User: What surface of YigI, a medium/long-chain acyl-CoA thioesterase from Burkholderiales, does this 68-residue minibinder cover?

Target: MAQLPIQNPFLEWLGVTLTDWSPGYAEMRLPVTPKLENRTNRVHGGVLCTLLDSVAGYCGLYSPPGELPLRGVTLSLTTNFIDSGAGAVLIAKGRVERKGRSIYFSRAEVWLDDALLLATAVGSFKYYQAPDPQSPRS

Starting binder: SSSPFSPEEFLELIFQAFDAFFTIAEEEKGISYEELRKLYEKNKNKSDPMDVLESVWDEVDEIYERRQ

The two are predicted to dock like this:
Amino acid sequence: MAQLPIQNPFLEWLGVTLTDWSPGYAEMRLPVTPKLENRTNRVHGGVLCTLLDSVAGYCGLYSPPGELPLRGVTLSLTTNFIDSGAGAVLIAKGRVERKGRSIYFSRAEVWLDDALLLATAVGSFKYYQAPDPQSPRS
Amino acid sequence: SSSPFSPEEFLELIFQAFDAFFTIAEEEKGISYEELRKLYEKNKNKSDPMDVLESVWDEVDEIYERRQ
């Protein structure tokens, strides 16, 4: 099976993997390590925000194999911190809820061990096209 | 699984997207707040709030490209 492309140096450095990516949906995992936790052994809120932003963005950026990648930028992300805890793996889930011509809105959740909901977000994103060096010049 | 946005959630997201967009347009594209207000007023009566936002953004990009 082909490995799902995360293609984001920051997420790769953090240890995030893209475990499901389909039209309108993205799922990512991040093993909990001590560096991700505060001194009370709870996952840092900034880590949760990173995961929420990432899945909320990626869920609208799916492109079938062999097609040009979709790219986008975050316009807004509103996060609610629901709970905290210690555990082994963070599982982030993002879903497109509304999509226009160039803007989409997503919901996202981050779960600890797929059992404890830690945080949620709703966000807005803008599609854009990166310059393609091989595009015909006009 | 999640439900579609309620009307209230949708309007809140639209408002937040406009706020972010105006910040980006001013700070990155040099479009003044007054210019942005005029573009909004020109487009505000479109039936879909997403179309309003997208249309204003298209016009900002057009202005920015002309100024380059």

Model: It covers a face of beta strands and an adjoining loop. The target's L75, I103, F105 and V122 offer a hydrophobic patch, accompanied by the positively charged R98, R101 and R107. The binder meets them with nonpolar and acidic side chains from helices 1 and 3 and nearby loops. All structures and binding effects here are computed predictions, not experimental findings. Each step is compared with the parent sequence, meaning the best design so far, and only improvements are carried forward.

User: What does A20G+M50F do to the binder?

Model: Predicted affinity falls. In the parent sequence, A20 in helix 1 rests against target L75, and M50 in helix 3 lies along target R98, K99 and G100. The variant has no reliable modelled placement, and this step cannot separate the two mutations.

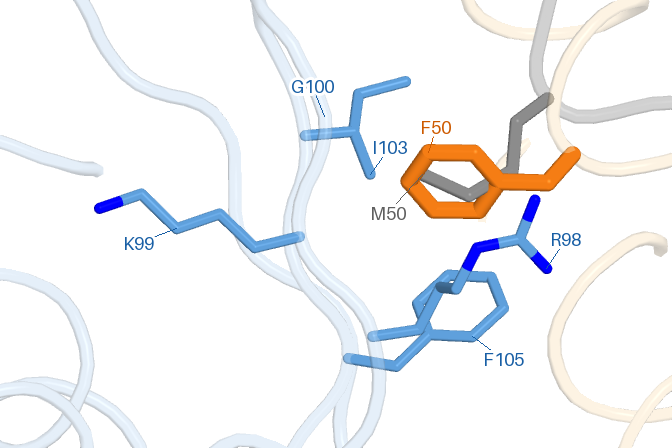
M50F is shown with the old side chain gray, the new one orange, and target R98, K99, G100, I103 and F105 blue. Here and below, any dashes link polar atoms that lie close in one sampled model; some don't hold up in repeat predictions, and the text doesn't count them.

User: And E9A+F10W?

Model: This pair is predicted to be strongly deleterious. In helix 1, E9 forms a salt bridge with target R107, while F10 sits against target R98 and F105. Alanine removes the charge and tryptophan adds bulk. Either could be responsible, and no dependable complex emerges to distinguish them.

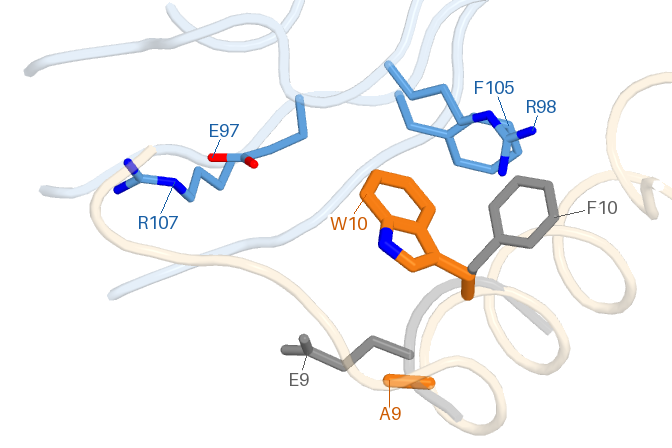
E9A+F10W is shown with target E97, R98, F105 and R107.

User: What about A20G alone?

Model: It is expected to reduce affinity, and the binder's placement becomes uncertain. Glycine lacks the methyl group that meets target L75 and also tends to destabilize helices. This mutation could therefore account for the first step's loss by itself.

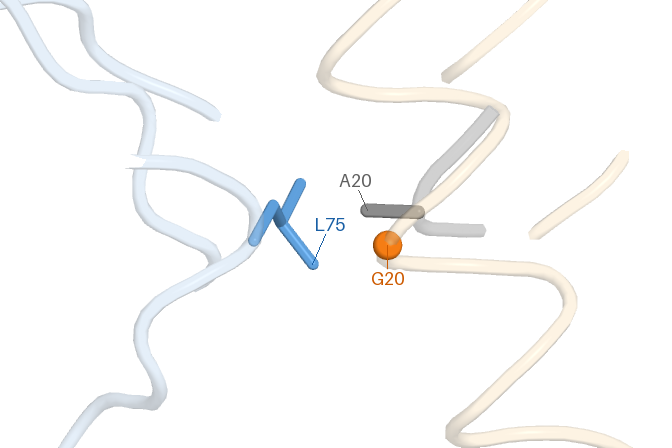
A20G is shown beside target L75.

User: What happens with E9K+E54S?

Model: Predicted affinity falls sharply. E9K puts a positive charge where the parent sequence pairs with target R107. E54, in helix 3, lies against target G100, R101 and I103, forms a salt bridge with R101, and hydrogen bonds to the backbone of R101, S102 and I103. Serine is uncharged and probably too short to do the same. Both mutations are plausible causes, but the variant's position on the target is unresolved.

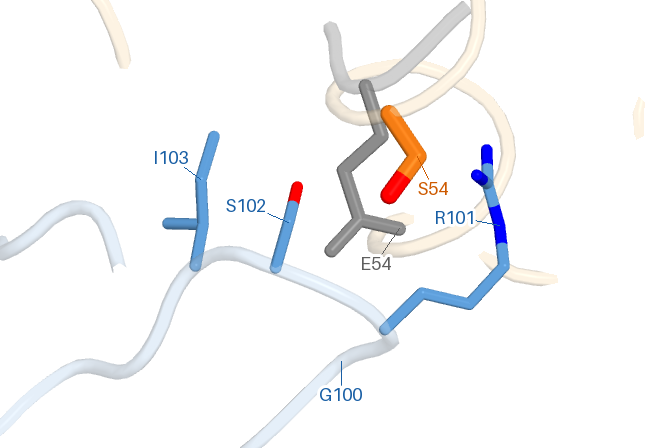
E54S is shown with target G100, R101, S102 and I103, with the variant laid onto the earlier design's pose.

User: How does F21L fare?

Model: It is predicted to be beneficial and joins the parent sequence. Neither side chain at this helix 1 position keeps a consistent hold on the target at this stage, and binder M50 loses its contact with target G100. The contacts do not explain the gain.

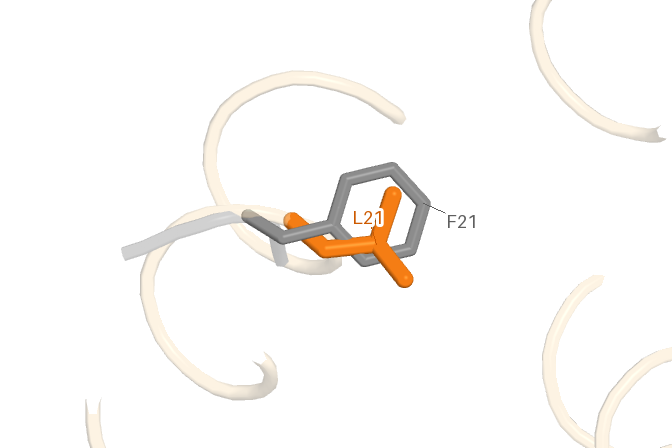
F21L is shown, with no target residue close enough to be drawn.

User: What does F5L+I14A do?

Model: The pair is expected to reduce affinity. F5, in the loop before helix 1, lies against target E97, F105, R107 and V122, whereas leucine reaches only E97 and F105. In helix 1, I14 presses on target F105, which alanine merely grazes. Elsewhere, binder L21 now meets target L75 and binder M50 regains target G100, while binder D51 loses its salt bridge to target R101. Thinner coverage of the hydrophobic patch is a likely cause, though neither mutation can be singled out.

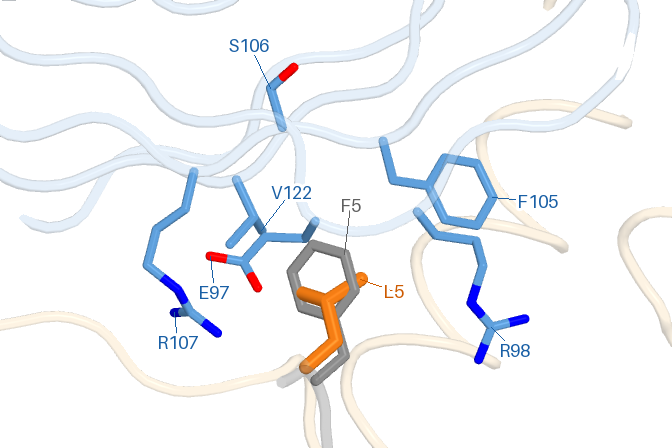
F5L is shown with target E97, R98, F105, S106, R107 and V122.

User: And E65R?

Model: It is predicted to be neutral, so the parent sequence keeps E65. Neither glutamate nor arginine engages the target consistently from this part of helix 3, which may be why the charge reversal is tolerated.

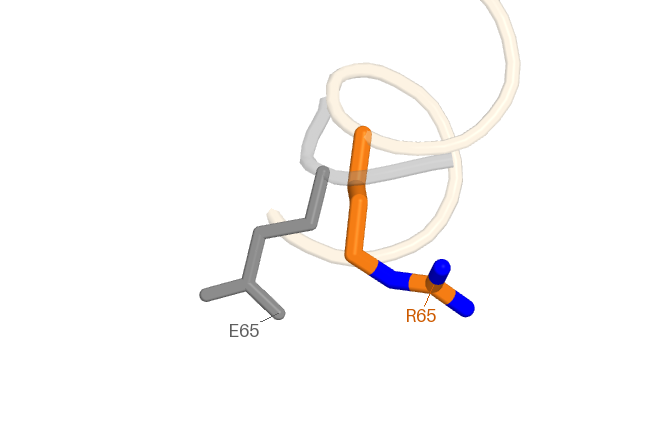
E65R is shown, with no target residue near enough to appear.

User: What is the effect of F10D?

Model: Predicted affinity falls steeply, and no trustworthy placement remains. The ring that lies against target R98 and F105 gives way to a short, charged side chain. Although aspartate can pair with arginine, this spot appears to need a nonpolar surface, since burying a charge beside target F105 would be costly.

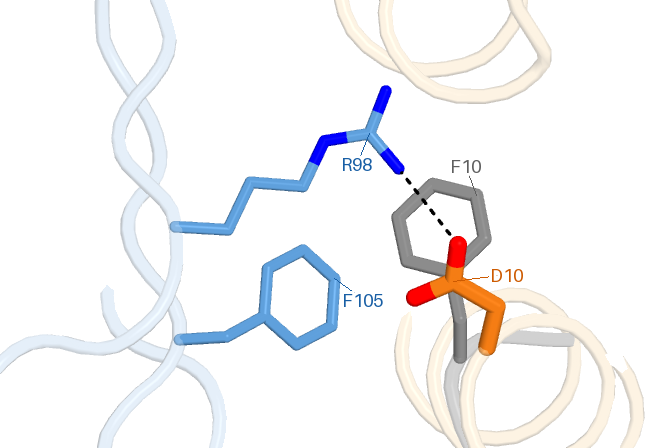
F10D is shown with target R98 and F105.

User: What about S2K?

Model: Predicted affinity is essentially unchanged, and the mutation is not adopted at this step. S2, in the N-terminal loop, hydrogen bonds to target E97, while lysine makes no lasting contact. That hydrogen bond seems to contribute little.

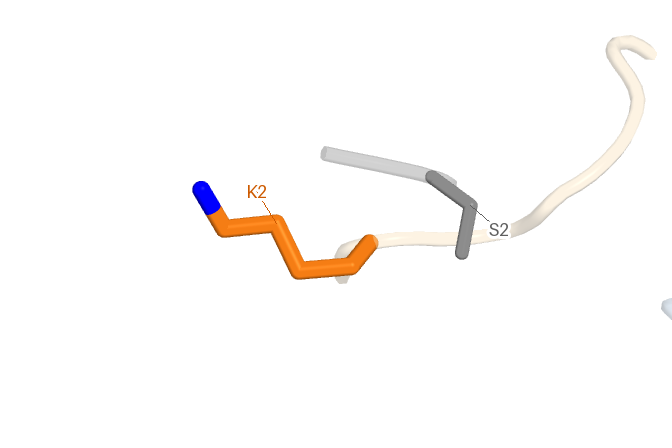
S2K is shown with the old binder laid onto the new pose and no target residue close enough to be drawn.

User: And S2K+M50F?

Model: Together they are expected to enhance affinity, and both enter the parent sequence. K2 only brushes target E97. M50 at this point touches target R98, I103 and F105, and phenylalanine keeps these while adding K99 and G100. Binder D51 switches its salt bridge from target R101 to R98, and binder L53 gains contact with target F105. Binder F10 and E54 stop resting against target R98 and I103, respectively. Because S2K alone is neutral, the gain probably comes from the ring at position 50 covering more of the strands and loop.

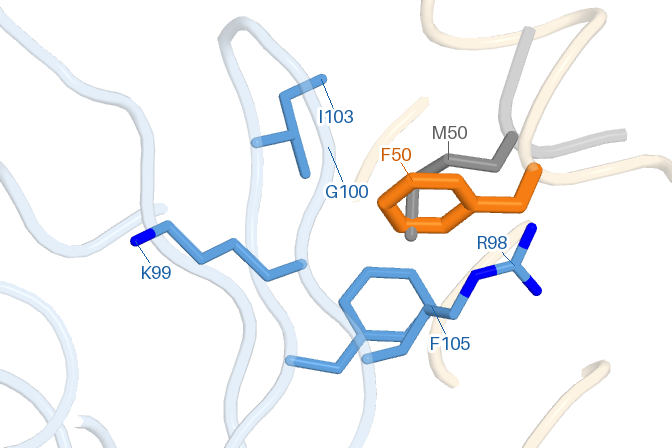
M50F is shown with target R98, K99, G100, I103 and F105.

User: How does E9W fare?

Model: It is predicted to be deleterious. The salt bridge to target R107 disappears, and tryptophan finds no stable contact in exchange. This suggests that the acid matters, and that its removal contributes to the losses with E9A+F10W and E9K+E54S.

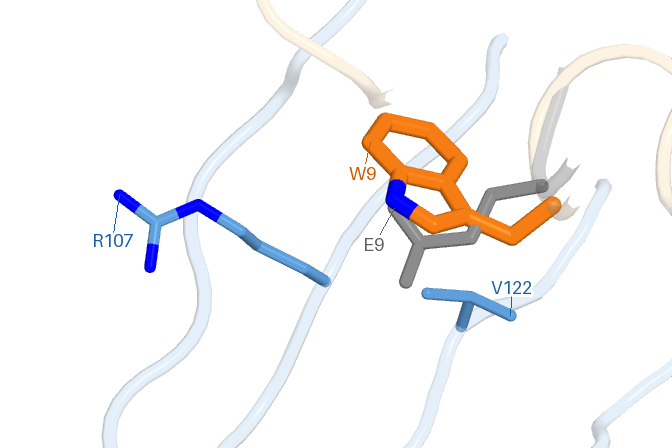
E9W is shown with target R107 and V122.

User: What does D61E do?

Model: Predicted affinity rises, and E61 becomes part of the parent sequence. The mutation lengthens a helix 3 side chain while keeping its charge. Neither version touches the target persistently, so the contacts offer no explanation. Glutamate's greater preference for helices is one possibility.

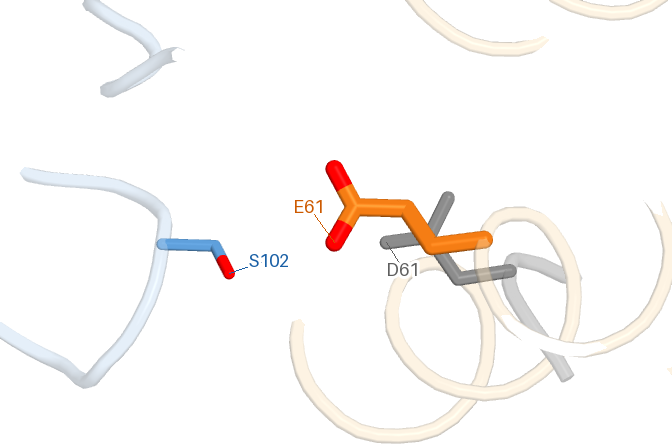
D61E is shown with target S102.

User: What about E54V?

Model: It is expected to reduce affinity greatly, leaving the bound arrangement in doubt. E54 lies against target G100 and R101 and hydrogen bonds to the backbone of R101, S102 and I103. A carboxylate suits a loop's exposed backbone amides, whereas valine's side chain cannot accept hydrogen bonds. Together with E9K+E54S, this points to E54 as an anchor.

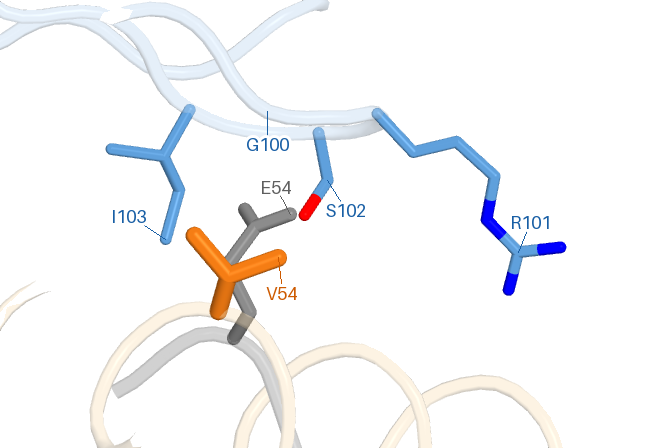
E54V is shown with target G100, R101, S102 and I103.

User: And Q16K?

Model: This is predicted to be neutral, and Q16 stays. From helix 1, glutamine rests against target S76 and hydrogen bonds to both S76 and T78. Lysine still lies against S76 and bonds to T78, so another long polar side chain apparently serves about as well.

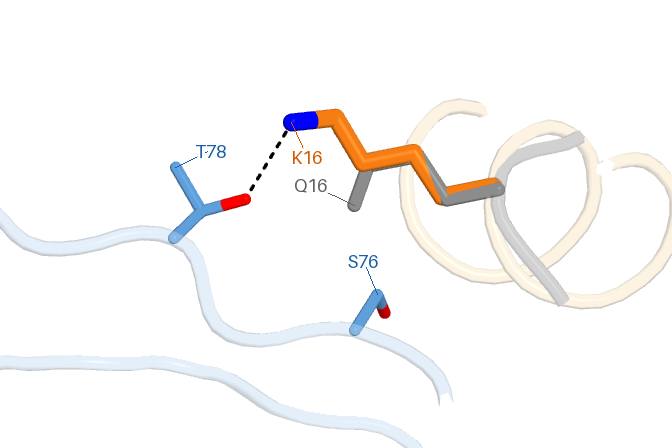
Q16K is shown with target S76 and T78.

User: What happens with F5D+F50I?

Model: A large fall in predicted affinity follows. F5D puts an acid where a ring covers target F105, R107, V122 and the acidic E97. F50I puts a smaller, branched side chain where a ring spans target R98, K99, G100, I103 and F105. Losing either ring could be costly, but the complex cannot be modelled reliably and their shares are unknown.

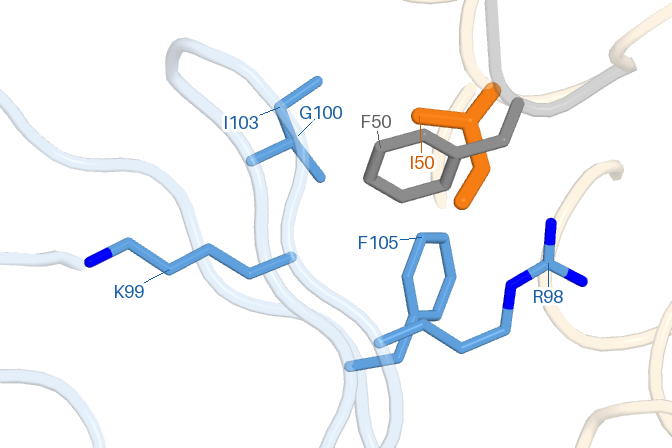
F50I is shown with target R98, K99, G100, I103 and F105.

User: How does D48Y fare?

Model: It is predicted to be strongly deleterious. D48, in the loop before helix 3, forms a salt bridge with target R98, while tyrosine settles on no target residue. Binder E54 gains a salt bridge with target R101, which evidently does not compensate. The charge pair with R98 seems important, and aspartate may also help stabilize the start of the helix.

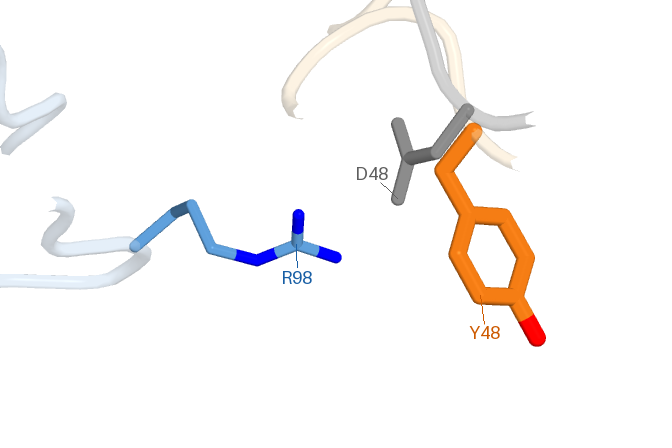
D48Y is shown beside target R98.

User: What does A17L do?

Model: Predicted affinity falls markedly. A17, in helix 1, lightly touches target L75, F105 and S124. With leucine the binder has no well-defined placement, perhaps because the gap is too narrow for a larger side chain.

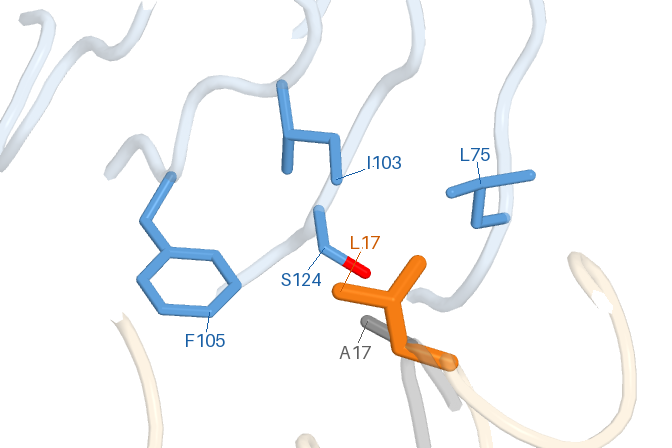
A17L is shown with target L75, I103, F105 and S124.

User: And A17G?

Model: This too is expected to reduce affinity greatly. Glycine retains only a faint contact with target S124, which binder L13 now also meets. The lost contacts are light for so large an effect, so a less stable helix may contribute. Alanine appears small enough to fit while still supporting the helix.

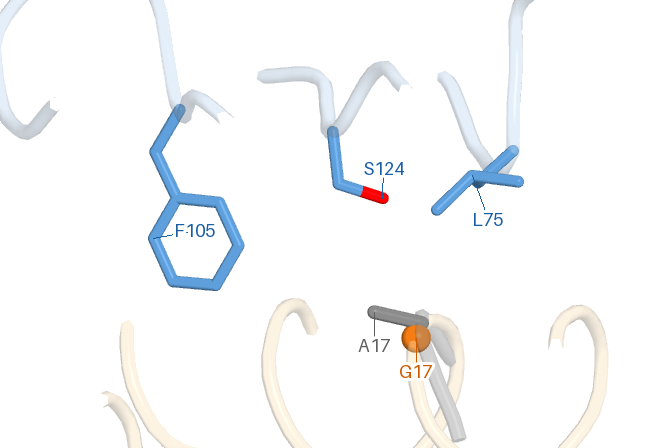
A17G is shown with target L75, F105 and S124.

User: What about F50W?

Model: It is predicted to be deleterious. Tryptophan meets the same target residues as phenylalanine: R98, K99, G100, I103 and F105. However, binder D51 loses its salt bridge with target R98, while binder E54 gains one with target R101. The larger ring may disturb the arrangement around R98 without adding useful coverage.

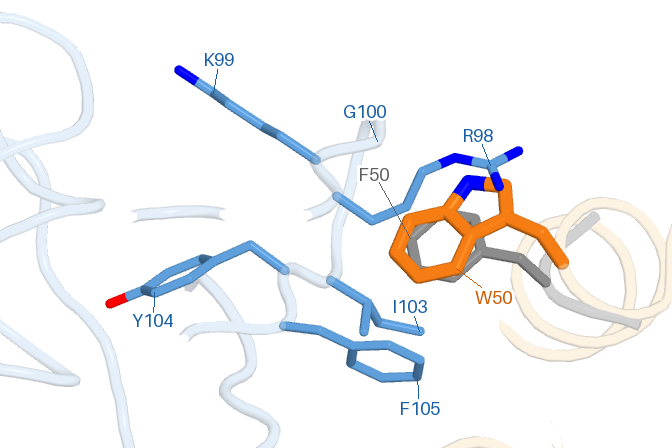
F50W is shown with target R98, K99, G100, I103, Y104 and F105.

User: Which design is best overall?

Model: The design carrying S2K+F21L+M50F+D61E has much higher predicted affinity than the start, and its interface is modelled with confidence. In this complex, binder L21 lies against target L75, I103 and K126, contacts that are not evident when it first appears.

Final binder: SKSPFSPEEFLELIFQAFDALFTIAEEEKGISYEELRKLYEKNKNKSDPFDVLESVWDEVEEIYERRQ

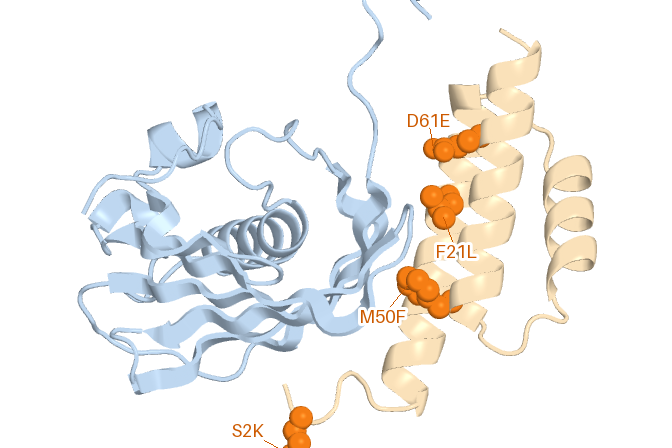
The final complex is shown with the target pale blue, the binder pale orange, and side chains that differ from the start as orange spheres.

User: What does this target want from a binder?

Model: The predictions favor closely fitted nonpolar side chains over target F105 and its neighbors. That means phenylalanine at binder positions 10 and 50, and probably 5, supported by L13, I14, L21 and L53. Alanine is favored at 17 and 20, where helix 1 passes close to the strands.

Around that patch, they favor acids on the binder: E9 for target R107, D48 and perhaps D51 for target R98, and E54 for the target backbone from R101 to I103. Glutamate is preferred to aspartate at binder position 61 for reasons the contacts leave open, while positions 2, 16 and 65 tolerate a positive charge.

They disfavor replacing E9, D48 or E54, putting an acid on the hydrophobic patch, introducing glycine at 17 or 20, and adding bulk such as leucine at 17 or tryptophan at 50.